The starting design was an antibody Fv modelled against a CHCC-type zinc finger domain-containing protein from Hyphomicrobiales. All structures and binding effects described here came from computation, not measurement.

Target sequence: MAENQTPHFQNTDGHSEIEIPVKKFKCIGAYPPHDHPHIFLDMGKNKNIVCPYCSTKFTLNETLSARETIPTNCVVEQ

Starting design: VH: EVKLVESGGGLVQPGGSLSLSCAASGFSESYDHFTWVRQPPGKALEWLALILSKNYGETTEYSASVKGRFTISRDNSQSILYLQMNALRAEDSATYYCTRVDQQTGALDYWGQGTTLTVSS VL: DIQMTQSPASLSVSVGETVTITCRATKNINSRLAWYQQKQGRSPQLLVYAASNLFDGVPSRFSGSGSGTQFSLRINSLQSEDFGNYYCQHARIFFGTFGGGTKLEIK

Backbone model:
């Protein structure tokens, strides 16, 4: 598993959708202690995926740099 | 064509173990999630355990009543789901169903025919 | 923890009557509610998803309604094949809690 290279995203602010630069990632939900189980998500052939815990829709945006999100600041520092 | 078929039910003594299987033909390993649900004789349905698809990291969750005793797993190469049940108790006696969870609605839209476990001394 | 309360627990009715079964959630679940029919000796079958949408092949005499914490399943003009048990469920991917069921019997 490439889990050490897998970026993590958070949605503490409750956005309905977050644009991210990658197809393979982990969603944590809100920041601890309000996080859900950290879940690996892979968009596969699709351009989006919905987290089954928090219902956040993650959409691929390949124009973003590795640490950018829309809305901003949804990357989890590792 | 999609089909779920449970097997492996039987008679066990308290404290015993049993593994149930569910043949899940026609489903996607990448996107289909599966749940075990049980029903004691004459009683209501009880949600037990979930395993997510491969694209969702095959994450598992359990009801409090079985957590630590039951383990759900899937063998995607054979399209078989498993429920390993340990430390069985009389209250675990039930018909066990495997089901598919519709990710968008959360509804259980495909059900197997069930397999029956009896735990008695 | 969200619990689902179903009523009535049982109901004796005649063919041709209209019945309503209710389900209450302890917290707001929006429209994430499913209804299942289970005939004696058989596995459950999905009837309604997302509170009000009929699953494929379900007769139009069935209808679901409600949102938030209060939900209903209505069966118009009951047929002999409609007798059995009915369950509501908080329809979510994890911890999809079921109601206690409603047994629908021939009078």

Antibody residues carry the prefix H: (heavy) or L: (light), and target residues have none. Numbering is sequential along each chain.

The Fv sat against the target's strands and an adjoining loop. In CDR-H2, H:Asn55 hydrogen-bonded with Asp42, while H:Tyr56 lay against Leu41, Ile49 and Pro52. The framework residue H:Glu61 hydrogen-bonded to Tyr53. From CDR-L3, L:Ile93 rested on Pro52 and L:Phe94 covered Pro52 and Tyr53. Each design was built on the best one so far, called the baseline.

## Design 1

H:Gly57 to Glu, in CDR-H2, scored level with the baseline and was not kept. The glycine had only grazed Phe40. The variant could not be placed reliably, so the glutamate's contacts were unknown.

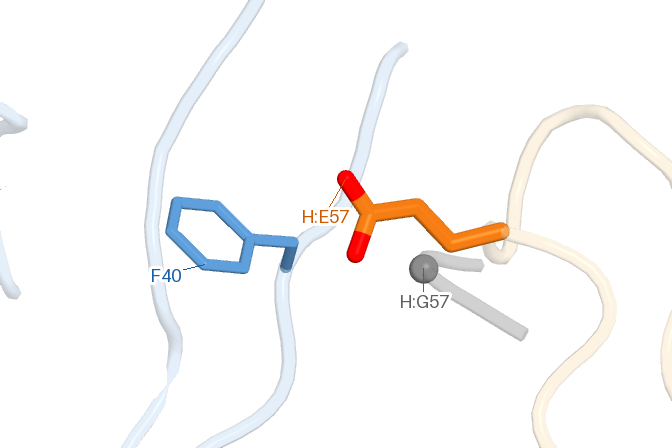
H:Gly57 to Glu near Phe40, with the old side chain gray, the new one orange and target residues blue. Only one of the repeated predictions is pictured each time, with dashes for its possible hydrogen bonds; some don't hold up in repeat predictions, and the text doesn't count them.

## Design 2

Together, H:Tyr31 to Phe, H:Asn55 to Gly and H:Tyr56 to Ile scored below the baseline. H:Tyr31, in CDR-H1, had brushed the stretch from Met43 to Asn46, and the other two residues had held Asp42 and the nearby hydrophobic patch. No dependable pose emerged. Losing a hydroxyl, an amide and a ring may have cost both hydrogen bonds and packing, but their effects could not be separated.

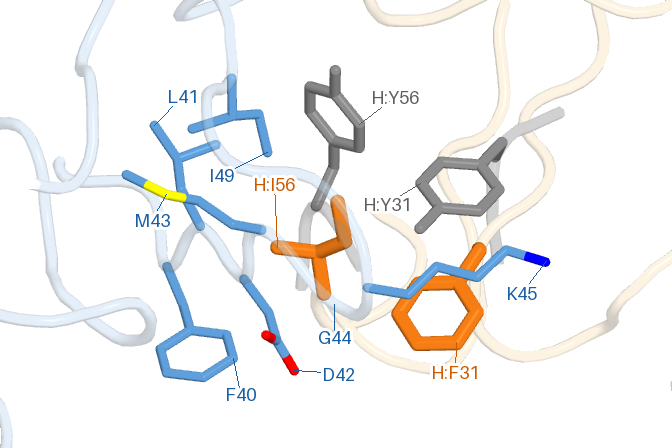
H:Tyr56 to Ile and H:Tyr31 to Phe, with Phe40 through Lys45 and Ile49.

## Design 3

L:Phe94 to Met scored above the baseline and replaced it. Methionine covered Pro52 and Tyr53 as phenylalanine had, and H:Leu52 in CDR-H2 gained contact with Pro52. A flexible hydrophobic chain probably fitted around these two rings more easily than a rigid one.

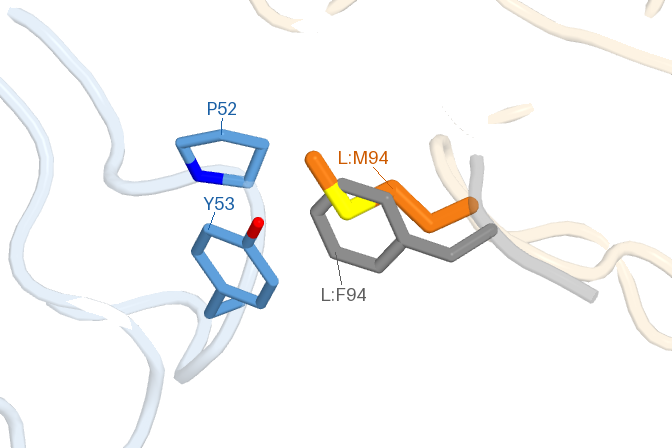
L:Phe94 to Met beside Pro52 and Tyr53.

## Design 4

With H:Tyr31 to Ile, the design scored far below the baseline. The tyrosine had by now been hydrogen-bonding to the backbone of Met43 and Lys45 and leaning on Asn46. Isoleucine is shorter and has no polar group, which may explain why the variant's placement was uncertain.

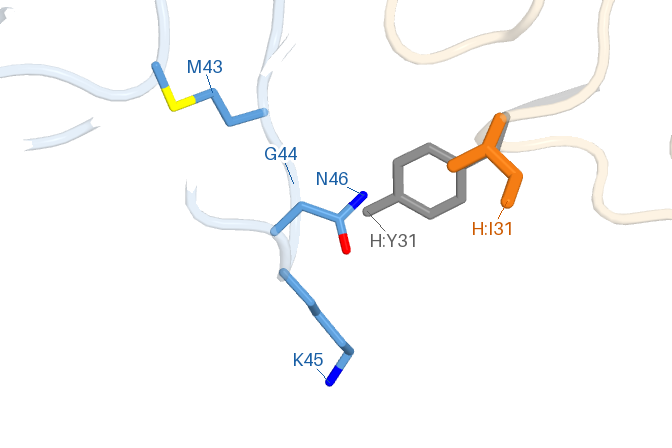
H:Tyr31 to Ile beside Met43, Gly44, Lys45 and Asn46.

## Design 5

H:Gly57 to Arg, combined with H:Gln103 to Met and H:Thr105 to Asp in CDR-H3, scored above the baseline, and all three were carried forward. Arginine lay against Phe40, which glycine had hardly reached. Methionine lightly touched Val50, where glutamine had made no lasting contact, and position 105 had no stable contact before or after. H:Thr59 also settled against Ile39. Broader coverage of hydrophobic strand residues was a plausible cause, though no single substitution could be credited.

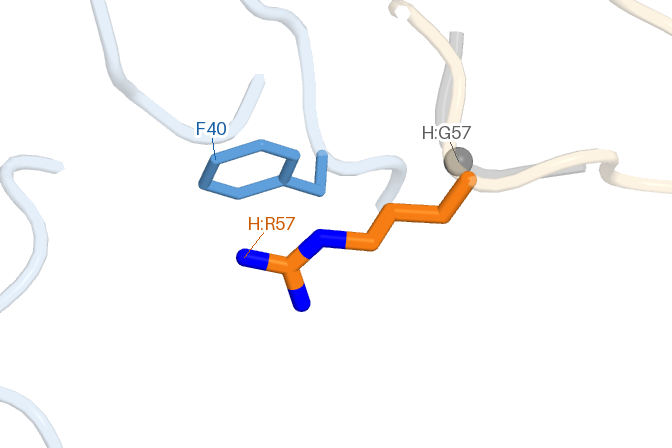
H:Gly57 to Arg beside Phe40.

## Design 6

A design with H:Tyr31 to His, L:Arg32 to Gln and L:Ile93 to Leu scored far below the baseline. The original residues had bonded to the Lys45 backbone, skimmed Ser55 from CDR-L1 and rested on Pro52, respectively. Histidine's shorter reach or leucine's different branching could have disturbed the fit, but the model was too uncertain to tell.

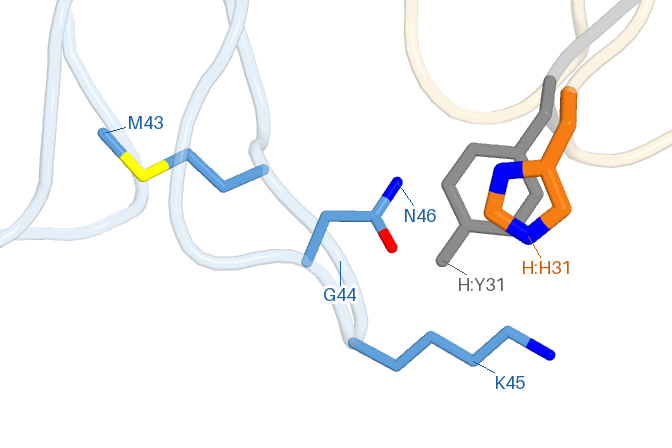
H:Tyr31 to His near Met43 through Asn46, with the variant laid onto the earlier pose.

## Design 7

H:Tyr31 to Ile, H:Tyr56 to Trp and H:Thr59 to Ile together scored far below the baseline. The two tyrosines had hydrogen-bonded to the backbone of Lys45 and Val50, and the threonine had touched Ile39. No trustworthy pose was found. Since H:Tyr31 to Ile had already caused a large drop alone, this said little about the other two.

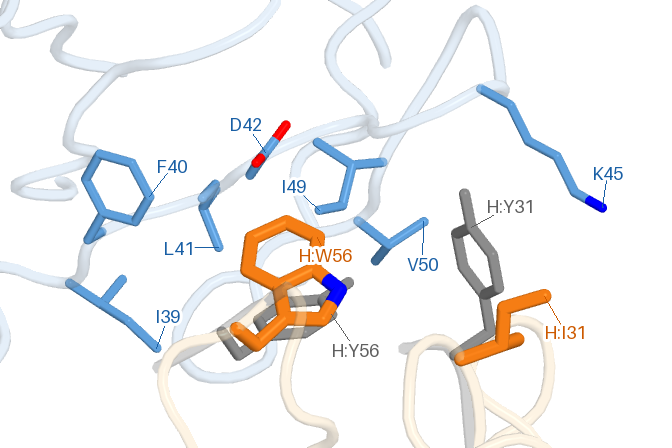
H:Tyr56 to Trp and H:Tyr31 to Ile, laid onto the earlier pose, with Ile39 through Asp42, Lys45, Ile49 and Val50.

## Design 8

Combining H:Leu52 to Phe, H:Tyr56 to Phe and L:Arg32 to Ser gave a design that scored far below the baseline. It put a larger side chain where leucine had met Pro52, removed the tyrosine hydroxyl near Val50 and shortened the residue beside Ser55. Crowding or a lost hydrogen bond may have contributed, but the complex could not be modelled with confidence.

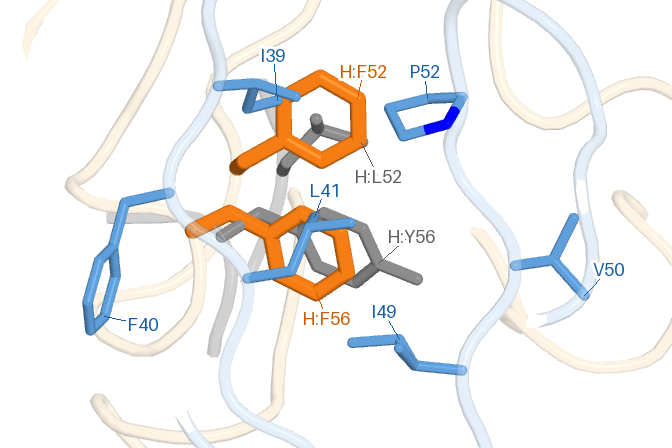
H:Tyr56 to Phe and H:Leu52 to Phe, with Ile39 through Leu41, Ile49, Val50 and Pro52.

## Design 9

On its own, H:Tyr56 to Ile scored below the baseline. Tyrosine had spanned Leu41, Ile49 and Pro52 and bonded to the Val50 backbone, whereas isoleucine lay along Phe40, Leu41 and Asp42. H:Asn55 lost its bonds to the Asp42 backbone, and H:Leu52 left Pro52. New contacts formed from H:Tyr31 to Gly44, H:Met103 to Ile49 and H:Gln104 to Asn48, but apparently did not compensate. Isoleucine's side chain could offer the strand no hydrogen bond of its own.

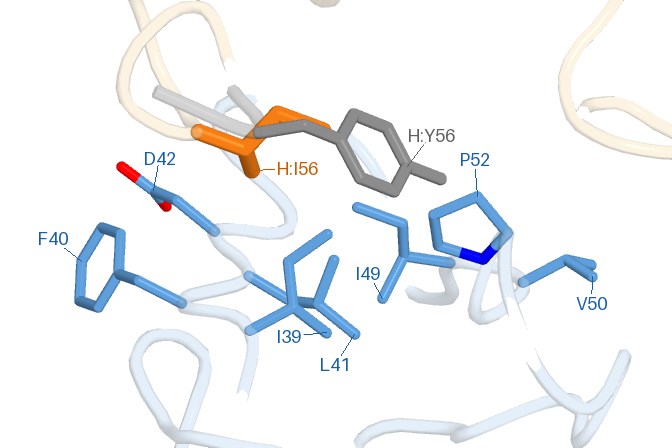
H:Tyr56 to Ile, with Ile39 through Asp42, Ile49, Val50 and Pro52.

## Design 10

H:Leu52 to Thr, H:Tyr56 to Asp and H:Arg57 to Lys, made together, scored far below the baseline and left the pose in doubt. These residues had covered Pro52, the Leu41 and Ile49 patch, and Phe40. The replacements offered less nonpolar surface, and aspartate may have brought a like charge near Asp42, though no one cause was isolated.

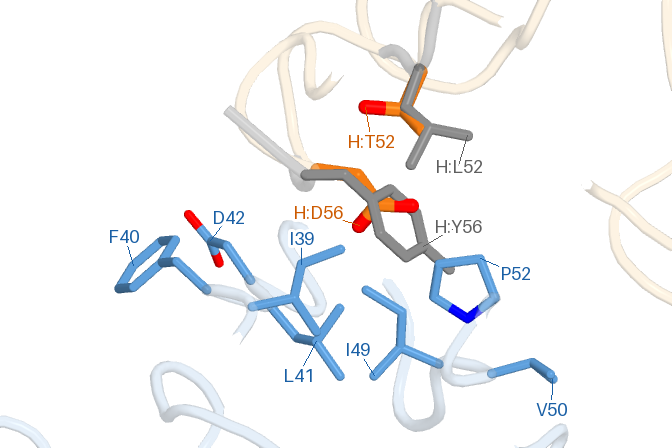
H:Tyr56 to Asp and H:Leu52 to Thr, laid onto the earlier pose, with Ile39 through Asp42, Ile49, Val50 and Pro52.

## Design 11

H:Leu52 to Thr alone also scored far below the baseline, with no reliable placement. Threonine is shorter and more polar than the leucine that had rested on Pro52, so lost hydrophobic packing was a likely reason. This substitution could by itself have accounted for design 10.

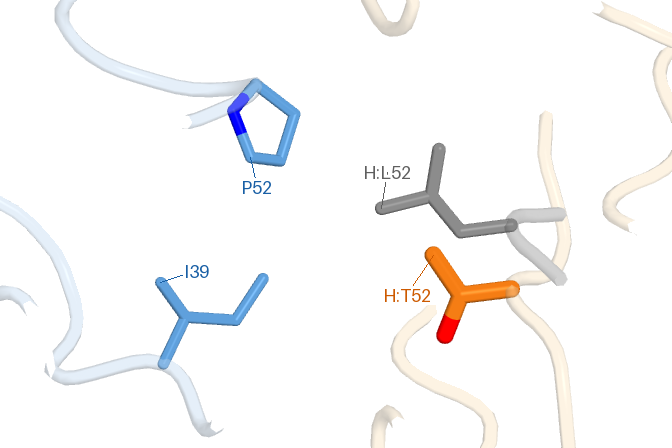
H:Leu52 to Thr near Ile39 and Pro52.

## Design 12

After L:Ile93 to Phe, the design scored far below the baseline. Isoleucine had sat against Pro52, and the variant gave no clear pose. Both side chains are hydrophobic, suggesting that the ring's size or shape was the problem.

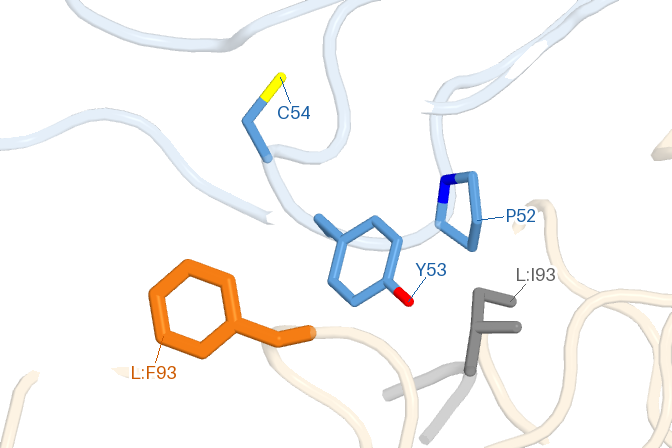
L:Ile93 to Phe near Pro52, Tyr53 and Cys54, with the variant laid onto the earlier pose.

## Design 13

H:Tyr56 to Ser scored above the baseline and took its place. The pose shifted, and serine traded the tyrosine's hydrophobic contacts and Val50 bond for a hydrogen bond to the Asp42 backbone. H:Leu52 moved from Pro52 to Ile39, and H:Tyr31 gave up its Lys45 bond to lie on Gly44. H:Asn55 lost its backbone-to-backbone bond with Asp42, and H:Arg57 came close to the similarly charged Lys26. Unlike isoleucine, serine is small and can hydrogen-bond through its side chain, which may have let CDR-H2 settle better along the strand.

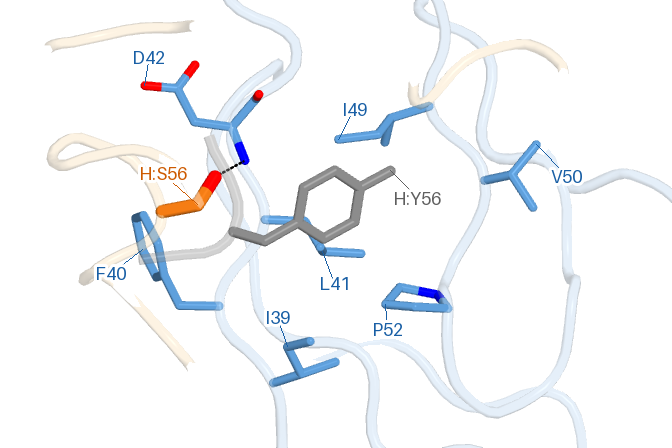
H:Tyr56 to Ser, with Ile39 through Asp42, Ile49, Val50 and Pro52.

## Design 14

H:Arg57 to Glu scored above the baseline and was kept. Glutamate only grazed Phe40, but it removed the positive charge beside Lys26. H:Ser56 switched its backbone partner from Asp42 to Phe40, and H:Tyr31 gained contact with Asp42. H:Thr59 left Ile39, and H:Gln104 lost a bond to the Asn48 backbone. Relief of repulsion was the likely benefit, which would fit glutamate making little difference in design 1, where it replaced an uncharged glycine.

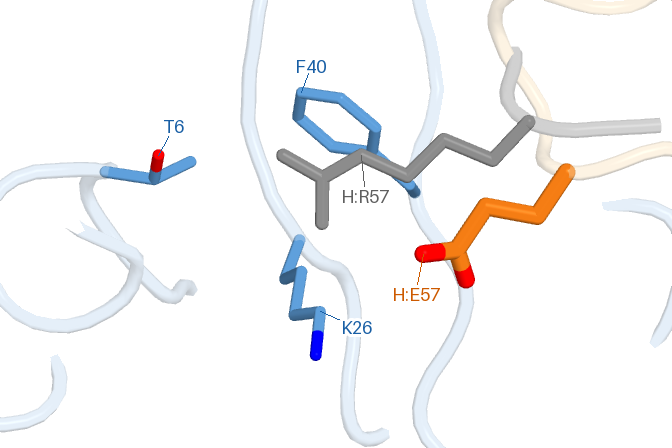
H:Arg57 to Glu with Thr6, Lys26 and Phe40.

## Design 15

The combination of H:Asn55 to Lys, H:Gln104 to His and L:Ile93 to Tyr scored far below the baseline. The pose moved, and position 55 left Asp42 for Phe40 and a backbone hydrogen bond to Lys26. Histidine met Ile49 and the Asp42 backbone, where glutamine had lain on Asn46 and Asn48. Tyrosine merely brushed Pro52 and Tyr53, where isoleucine had packed against Val50 and Pro52.

H:Glu57 gained a salt bridge with Lys26, but H:Glu61 lost its bond to Tyr53, and H:Tyr31 moved from Asp42 and Gly44 to Phe40. The lost anchors seemingly outweighed the new contacts, although the substitutions could not be judged separately.

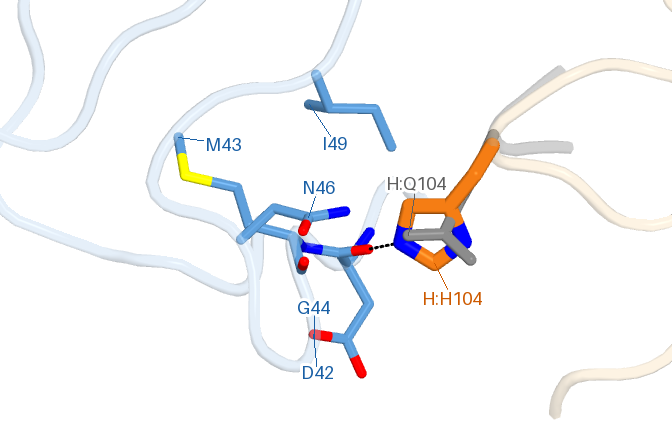
H:Gln104 to His with Asp42 through Gly44, Asn46 and Ile49, with the old binder laid onto the new pose.

## The resulting design

Design 14 was the best overall. It scored far above the start and had a confidently predicted interface. It carried H:Tyr56 to Ser, H:Gly57 to Glu, H:Gln103 to Met, H:Thr105 to Asp and L:Phe94 to Met.

Final sequence: VH: EVKLVESGGGLVQPGGSLSLSCAASGFSESYDHFTWVRQPPGKALEWLALILSKNSEETTEYSASVKGRFTISRDNSQSILYLQMNALRAEDSATYYCTRVDMQDGALDYWGQGTTLTVSS VL: DIQMTQSPASLSVSVGETVTITCRATKNINSRLAWYQQKQGRSPQLLVYAASNLFDGVPSRFSGSGSGTQFSLRINSLQSEDFGNYYCQHARIMFGTFGGGTKLEIK

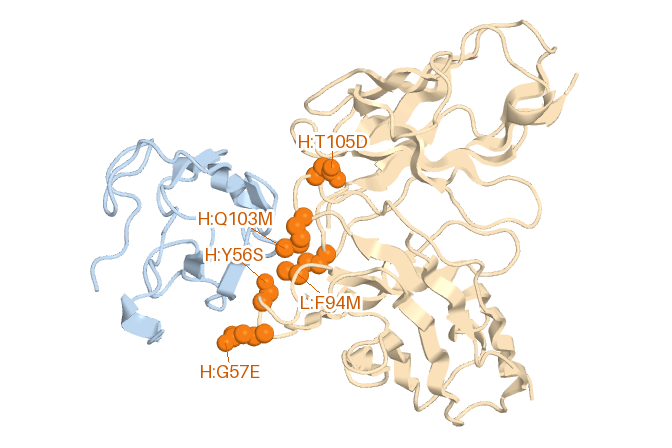
The whole final complex, with the target pale blue, the binder pale orange and side chains that differ from the start as orange spheres.

## What the target wants

The predictions favored aliphatic side chains over the hydrophobic surface from Ile49 to Tyr53. L:Ile93 covered Val50 and Pro52, and L:Met94 covered Pro52 and Tyr53. H:Met103 lay on Ile49 and Pro52 while pairing its backbone with Val50. At the edges, H:Glu61 bonded to Tyr53, L:Arg32 reached Val50 and the Ser55 backbone, and H:Gln104 rested on Asn46 and Asn48, though these three were never tested alone.

Along Ile39 to Gly44, the models favored leucine at H:52 against Ile39, a small hydrogen-bonding residue at H:56 for the strand backbone, and tyrosine at H:31 over Asp42 and Gly44. H:Asn55 supplied a polar partner for Asp42, and glutamate suited H:57 near Lys26.

The predictions argued against isoleucine at H:31 or H:56, threonine at H:52, an aromatic ring at L:93, and a positive charge at H:57 when it sat beside Lys26.